Side-chain replacements in a nanobody against a YokE-like PH domain-containing protein

The binder covers a largely helical surface of its target, a YokE-like PH domain-containing protein from Enterococcus asini, along with neighbouring loops and part of a strand. Every structure described here, and every gain, loss or lack of change in binding, is computed rather than measured.

Target sequence: MENVTDFQQVFSPTQQFLLLQAYVDQVLTEAELLNFSLLETTDQVPVVFYSKGMLVITPAVDFDQFSHAFYPAKDLGLRQAQEKLEITASTGHWELAFQDEAEARQMKADLTYLLQQTAEQ

Starting nanobody sequence: QWQLVESGGGLVQAGGSLRLSCTASGFTISRLLLGWYRQTAGNEREWVAFIFRYGRTDYADSVKGRFTISRDNAKNTVYLQMNSLKPEDTAVYYCAAFDVIRGRYSWGQGTPVTVSS

Predicted complex (target, then binder):
């Protein structure tokens, strides 16, 4: 039965998150899945950082389908401002927020290391 | 074209176990999110379990610790091992496969499970 109604009922927040994670699993390679970060911007946009760069993910309204835009690591800048981390690319910008400056500083370091892995080798 | 066929349902006493199987034809499950849902008469389908491409699992609170989902990509089959069954587990069980990149999904026809007290 291909009943669109069964999937157009609003998934719970837990199910929506699981479907988003399934999308990441389907897009990234097995090697890339060993080291990535799935985060959410301050305006609730899902983003994935991994060795090649960043995906900005667009969920469908009913969360049964996803797509993304890709931003290569060389195009990304990270800048901390207090408890926030600003992400810039030639064609976009995004903001992450954390509990405090220490968490933002740690995340900036982690993402910088993750994005530079391919370029170092 | 895309087909999922469940088997393994039946009548079991409370406290017993059943293993459900679901075999796909017309497509390969290896990259997909797979799940089990269940439905009682007059109600919406209830999520039971998911298994991700690389083996991570997640469960509804009502079955956690008692049910185990697994996949065998070589046999194109997903399983649900149901232990410590309770009468409230009585339902028609459906497997599902989700391709969230292409927005495609498929359901099986369902396999009934009855747990008597």
């Amino acid at each position: 039965m291909e009943n669109v109604t069964d999937f157009q009922q609003v998934f719970s927040p837990t199910q929506q998150f699981l479907l988003l994670q399934a999308y990441v699993d389907q897009v990234l390679t097995e090697a890339e899945l060993l080291n990535f970060s799935l985060l959410e911007t301050t305006d609730q946009v899902p983003v994935v950082f991994y060795s090649k760069g960043m995906l900005v993910i667009t969920p469908a309204v009913d969360f049964d389908q996803f797509s993304h835009a890709f931003y290569p690591a060389k195009d990304l800048g990270l800048r901390q401002a207090q408890e926030k981390l600003e992400i810039t690319a030639s064609t976009g910008h995004w903001e992450l927020a954390f509990q405090d400056e220490a968490e933002a500083r740690q995340m900036k370091a982690d993402l910088t290391y993750l994005l530079q892995q391919t370029a170092e080798q | 074209q895309w087909q999922l066929v469940e088997s393994g349902g039946g009548l079991v006493q409370a406290g017993g176990s059943l293993r459900l199987s679901c075999t796909a034809s017309g497509f390969t499950i290896s990259r997909l999110l797979l799940g089990w849902y269940r439905q009682t008469a007059g109600n919406e389908r209830e999520w039971v379990a998911f298994i991700f491409r690389y083996g991570r699992t997640d469960y509804a609170d009502s079955v956690k610790g008692r049910f185990t989902i697994s996949r065998d990509n070589a046999k194109n089959t997903v399983y649900l091992q149901m232990n410590s069954l309770k009468p409230e587990d009585t339902a028609v069980y459906y497997c599902a496969a989700f391709d969230v990149i292409r927005g495609r999904y498929s359901w099986g026809q369902g396999t009934p499970v009855t747990v008597s007290s």

Numbering runs sequentially along each chain. At the start, binder Leu33, Trp47, Phe50 and Phe52 lie against the target helix bearing Gln15, Leu18, Gln21 and Ala22. In the binder's third variable loop, CDR3, Val100 and Ile101 bridge that helix and target Gln65 and Phe66, while binder Phe98, Tyr105 and Trp107 gather around target Phe7. Each trial makes one replacement in the working design, the best binder so far.

Given Asp99 to Thr in CDR3, the variant is expected to fall short of the working design in binding the target. The aspartate only grazes target Gln26, yet the threonine variant cannot be placed reliably, so the contacts leave the decline unexplained.

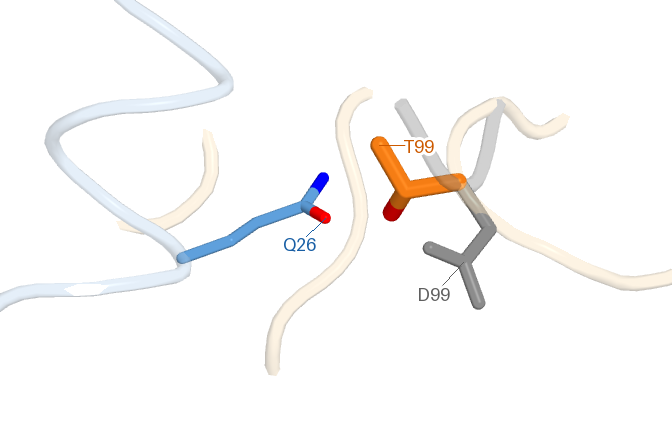
Asp99 to Thr overlaid on the earlier pose near target Gln26, with the old side chain gray, the new one orange and target residues blue. Only one of the repeated predictions is pictured each time, with dashes for its possible hydrogen bonds; only those that persist from model to model count as bonds in the text.

According to the prediction, the Arg56 to Tyr variant binds worse than the working design. This CDR2 arginine hydrogen-bonds to target Gln21, whereas tyrosine leaves the binding arrangement uncertain. Arginine's long, flexible reach may be needed for that bond.

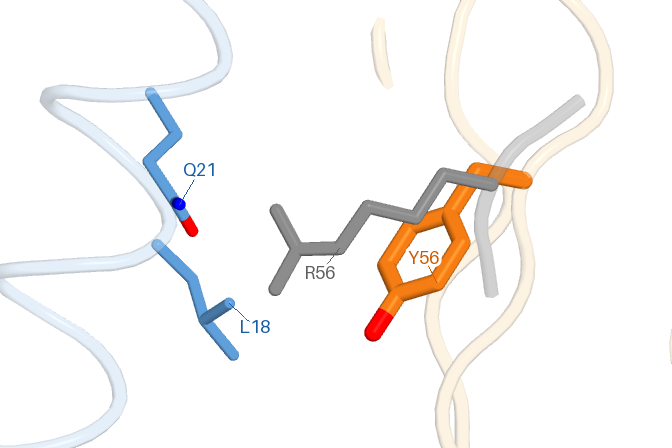
Arg56 to Tyr, with target Leu18 and Gln21.

Asp99 to Leu likely makes the nanobody a looser binder than the working design. A marginal contact with target Gln26 gives way to an unsettled complex, suggesting that aspartate matters indirectly, perhaps by shaping CDR3.

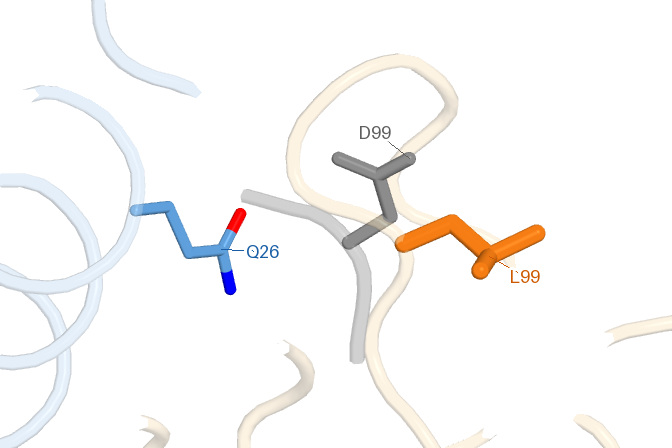
Asp99 to Leu overlaid on the earlier pose, with target Gln26.

With Tyr105 to Phe in place, the modelled binder appears to outbind the working design by a wide margin. The CDR3 tyrosine hydrogen-bonds to the backbone of target Val4 and rests against Phe7; phenylalanine instead meets target Phe11 and Asp64. Losing the hydroxyl may free the ring to settle into a better nonpolar contact. Binder Tyr37 also gains a hydrogen bond to target Gln15, while binder Arg31 loses the one from its backbone to target Gln26. The replacement is kept.

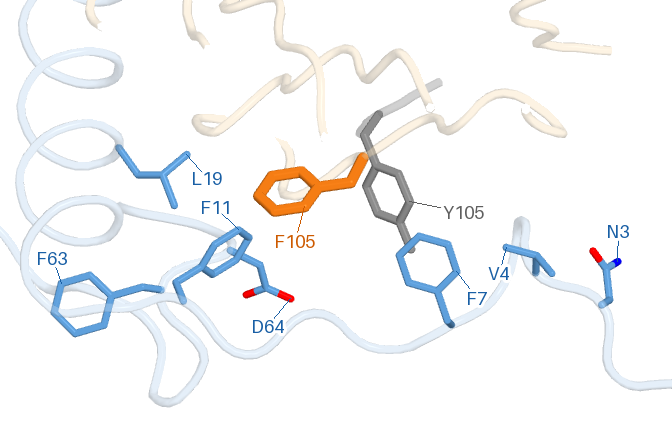
Tyr105 to Phe, with target Val4, Phe7, Phe11 and Asp64.

Given Arg102 to Asn, the variant is expected to roughly equal the working design in binding. Both side chains merely brush target Gln65, so this CDR3 position probably contributes little directly. Arg102 stays.

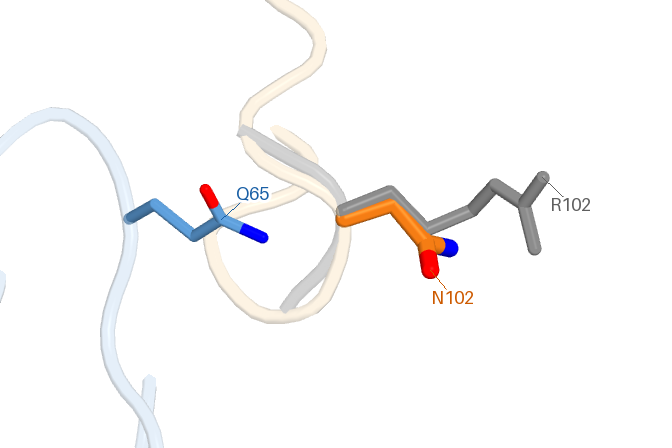
Arg102 to Asn, with target Gln65.

The prediction has the Phe98 to Tyr variant binding worse than the working design. The CDR3 residue keeps its backbone hydrogen bond to target Gln26 but loses its packing against target Phe11 and Leu19, which may be too nonpolar to accept a hydroxyl. Binder Phe105 also leaves target Phe11, and binder Tyr37 loses its bond to target Gln15.

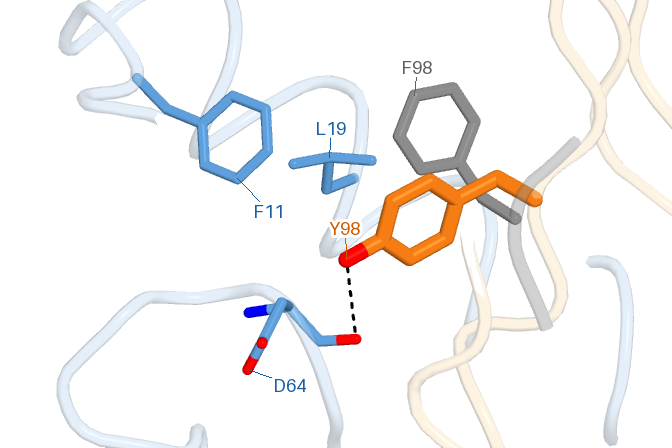
Phe98 to Tyr, with target Phe11, Leu19 and Asp64.

Asp99 to Lys is predicted to give a far looser binder than the working design. Aspartate now skims target Gln26 and Asp64, and reversing its charge yields no dependable complex. Polar, nonpolar and positive substitutes all fare worse, consistent with a structural role for the short acidic side chain.

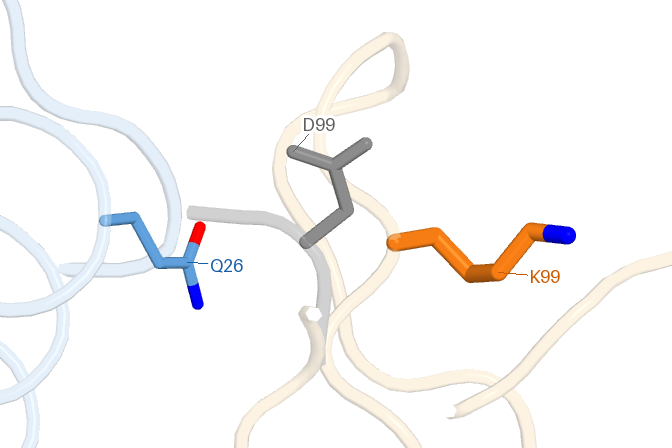
Asp99 to Lys overlaid on the earlier pose, with target Gln26.

With Leu33 to Arg in CDR1, the modelled binder appears to underperform the working design severely. Leucine sits against target Ala22, and the arginine variant finds no clear seat. A long, charged side chain probably fits poorly over this small nonpolar patch.

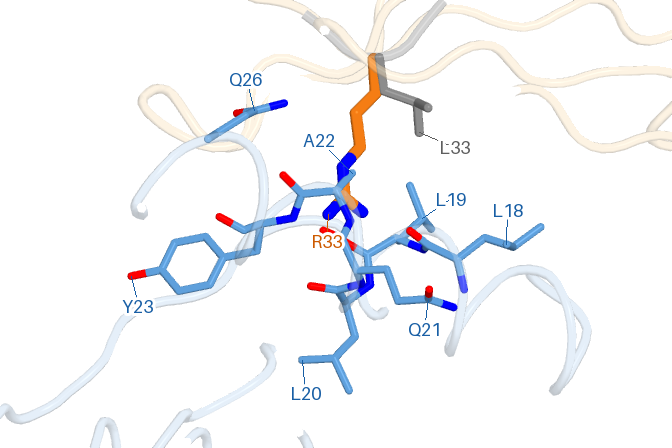
Leu33 to Arg overlaid on the earlier pose, with target Leu19, Ala22 and Gln26.

Given Leu33 to Ile, binding is expected to fall short of the working design's. Isoleucine still covers target Ala22 and also reaches Gln26, but binder Phe98 loses its contact with target Phe11 and its backbone bond to Gln26. Branching closer to the backbone may disturb the neighbouring CDR3.

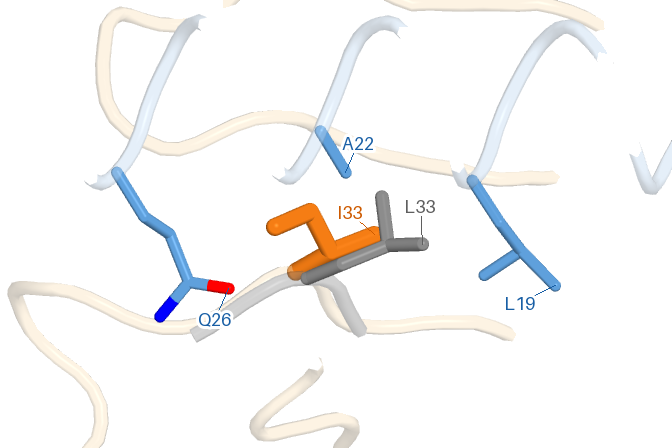
Leu33 to Ile, with target Leu19, Ala22 and Gln26.

According to the prediction, the Leu33 to His variant binds far worse than the working design. No trustworthy arrangement emerges to replace leucine's contact with target Ala22. The rigid, polar ring may suit that site in neither shape nor chemistry.

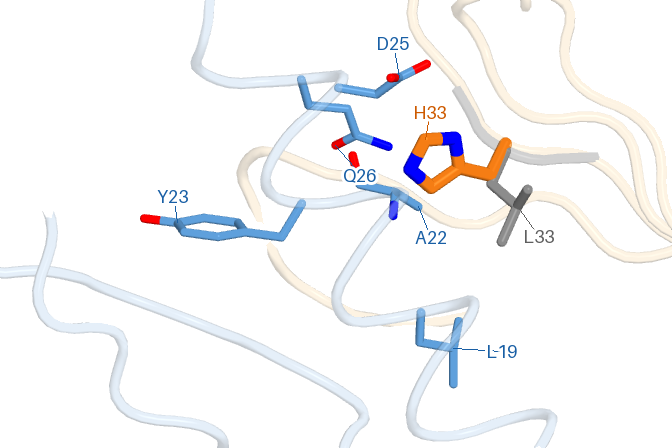
Leu33 to His overlaid on the earlier pose, with target Leu19, Ala22 and Gln26.

Leu32 to Thr likely makes the modelled binder much looser than the working design. This CDR1 leucine hardly reaches target Gln26, yet the variant's position becomes uncertain. Direct contacts do not explain the loss; leucine may support the loop from within.

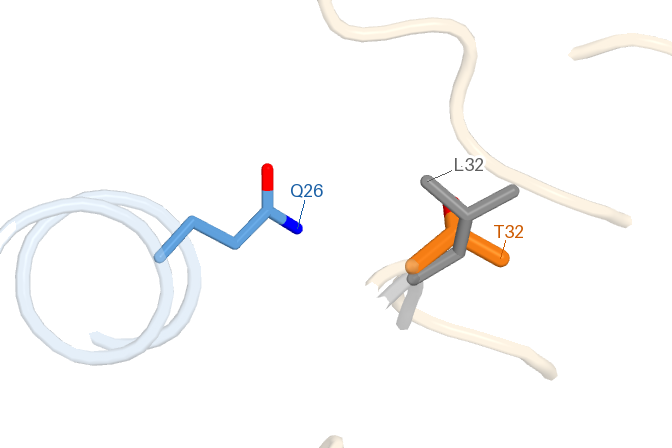
Leu32 to Thr overlaid on the earlier pose, with target Gln26.

With Phe52 to Ile in CDR2, the binder is predicted to underperform the working design. Phenylalanine spans target Leu18, Gln21 and Ala22, whereas isoleucine misses Ala22 and the binder shifts. Binder Arg31 gains hydrogen bonds to the target backbone at Asp25 and Leu28, and binder Leu33 reaches target Leu19. However, binder Tyr37, Trp47 and Tyr54 part from target Gln15, Leu18 and Glu30, respectively. The broad ring may set how the binder sits on the helix.

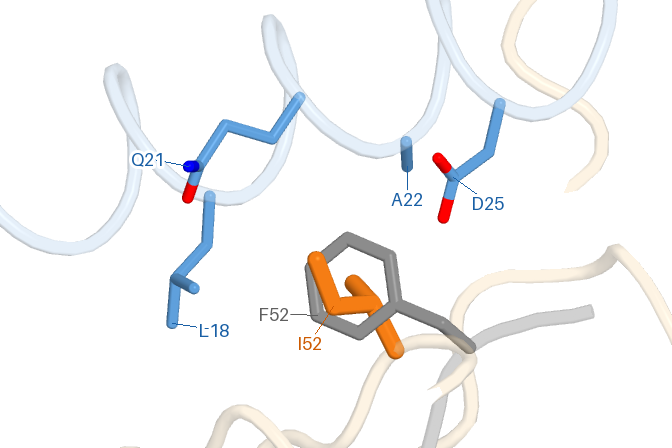
Phe52 to Ile, with target Leu18, Gln21, Ala22 and Asp25.

Given Val100 to Leu, the variant is expected to surpass the working design in binding. Leucine retains valine's contacts with target Ala22, Tyr23 and Phe66, including the hydrogen bond between backbones at Phe66. It adds packing against target Leu19 and Gln26 and a bond from its backbone to Gln26, although binder Phe98 leaves Leu19. The longer nonpolar side chain seems to fill the space between helix and strand better, and it is carried forward.

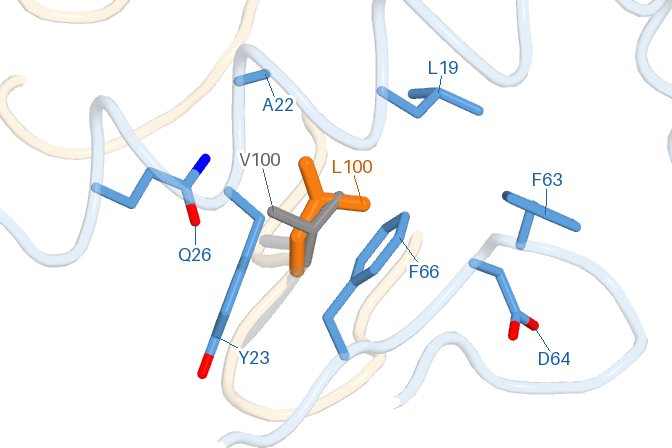
Val100 to Leu, with target Leu19, Ala22, Tyr23, Gln26 and Phe66.

By the prediction, the Phe98 to His variant binds far worse than the working design. Phenylalanine touches target Phe11 and bonds through its backbone to target Gln26, while histidine gives no reliable complex. As with tyrosine, added polarity seems unwelcome here.

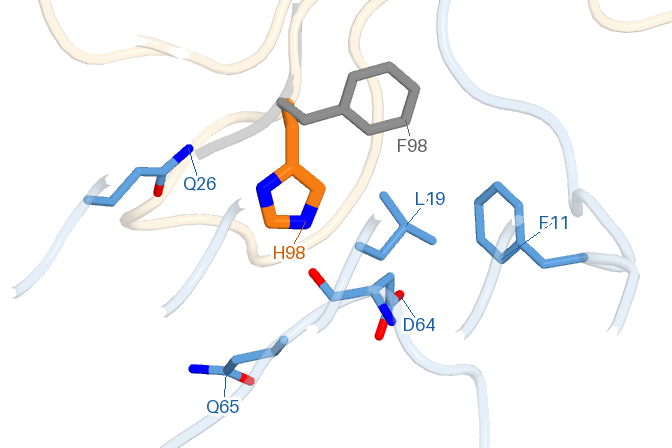
Phe98 to His overlaid on the earlier pose, with target Phe11, Leu19 and Gln26.

Arg53 to Tyr likely loosens computed binding relative to the working design. The CDR2 arginine lies against target Asp25, bonds to it through its own backbone, and also bonds to the backbone of target Gln26. Tyrosine turns instead to target Glu30 and Leu33. Binder Arg31 gains bonds to the target backbone at Asp25 and Leu28, but binder Phe52 loses Asp25. The new contacts apparently cannot replace arginine's hold near the helix end.

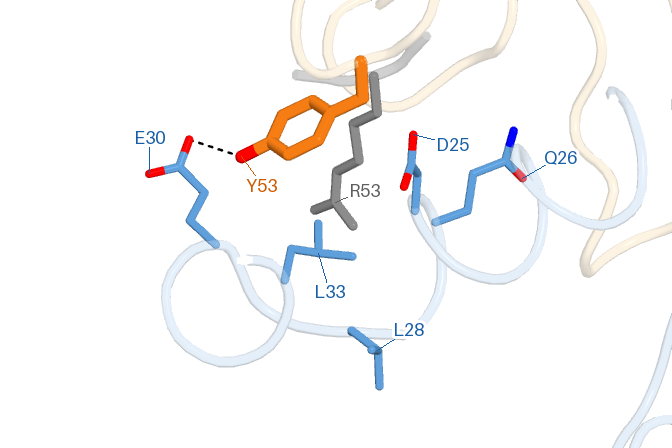
Arg53 to Tyr, with target Asp25, Gln26, Glu30 and Leu33.

With Ile101 to Thr in place, the modelled binder appears to roughly match the working design. Isoleucine contacts target Tyr23, Gln26 and Val27 and bonds through its backbone to target Gln65. Threonine keeps only Tyr23, suggesting that the other contacts add little. Ile101 stays.

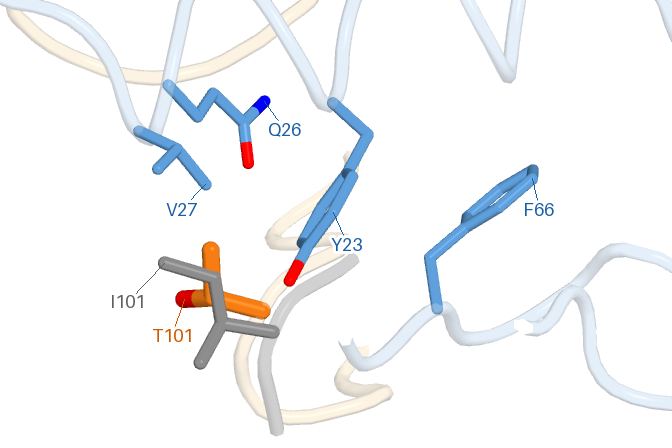
Ile101 to Thr, with target Tyr23, Gln26 and Val27.

Given Phe98 to Ile, the variant is expected to bind more strongly than the working design. The backbone bond to target Gln26 persists, but the contact with target Phe11 disappears, as does the bond from binder Tyr37 to target Gln15. These losses do not explain the gain, though a smaller, wholly nonpolar side chain may fit more easily. The replacement is kept.

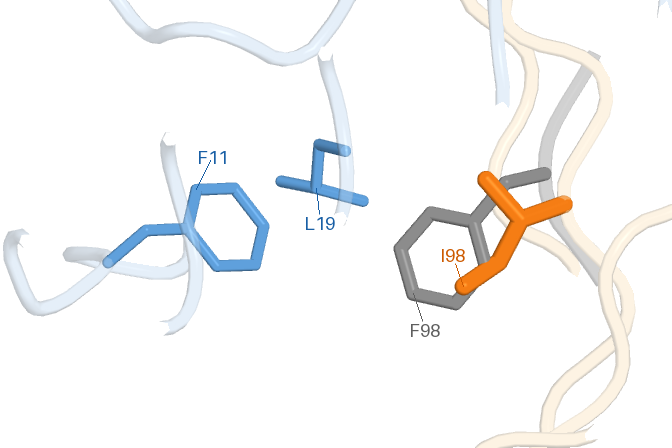
Phe98 to Ile, with target Phe11 and Leu19.

According to the prediction, the Leu33 to Tyr variant binds far worse than the working design. Leucine rests on target Ala22, whereas the tyrosine variant has no well-defined placement. The space probably cannot hold a bulky ring.

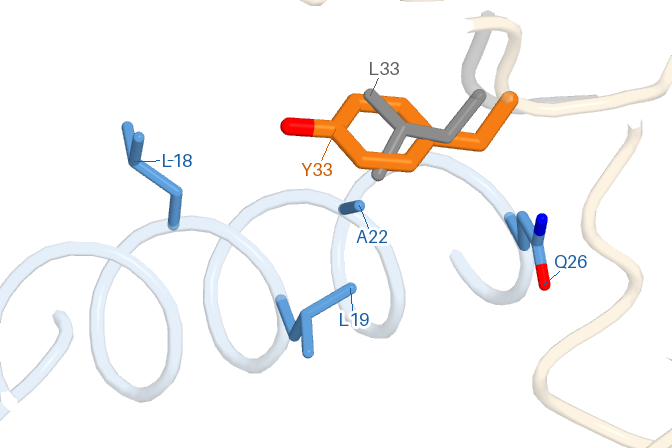
Leu33 to Tyr, with target Leu18, Leu19, Ala22 and Gln26.

Arg56 to Asn is predicted to make the binder looser than the working design. The hydrogen bond to target Gln21 is lost, and the shorter asparagine makes no lasting contact. Together with the tyrosine result, this suggests that a hydrogen-bonding group is insufficient without arginine's reach and flexibility.

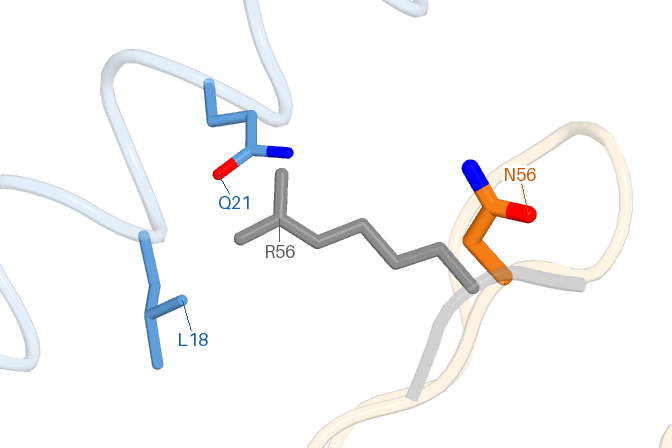
Arg56 to Asn, with target Leu18 and Gln21.

The best design overall combines Tyr105 to Phe, Val100 to Leu and Phe98 to Ile. It is predicted to bind far better than the starting nanobody, and its interface is modelled with moderate confidence.

Final sequence: QWQLVESGGGLVQAGGSLRLSCTASGFTISRLLLGWYRQTAGNEREWVAFIFRYGRTDYADSVKGRFTISRDNAKNTVYLQMNSLKPEDTAVYYCAAIDLIRGRFSWGQGTPVTVSS

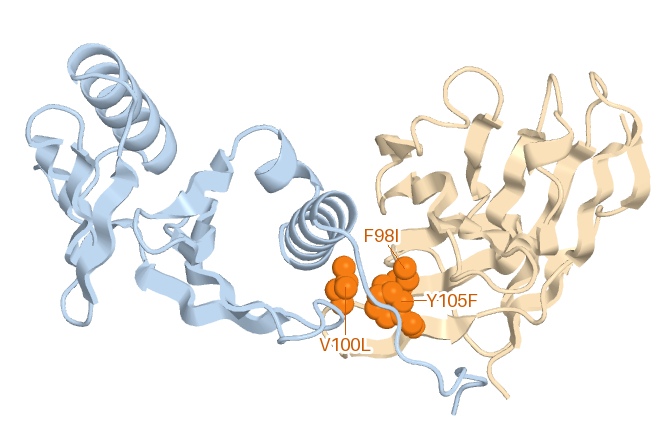
The final complex, with the target pale blue, the binder pale orange and the side chains that differ from the start as orange spheres.

Against this target, the predictions favor a closely fitted nonpolar centre. On the binder, that means leucine at 33 over target Ala22, phenylalanine at 52 across the same helix, and leucine at 100 between the helix and target Phe66. They also favor a compact nonpolar residue such as isoleucine at binder position 98, and a ring without a hydroxyl at 105 beside target Phe11. Binder Trp47 and Phe50 cover target Leu18 and binder Trp107 covers target Phe7, although no trial tests them.

Around this centre, the predictions favor binder arginines at 53 and 56 for hydrogen bonds with target Asp25 and Gln21, and they favor retaining binder Leu32 and Asp99 despite their scant contacts. Binder positions 101 and 102 tolerate the smaller polar residues tried. The changes to avoid are polar rings at 98, added bulk, charge or altered branching at 33, and loss of the ring at 52.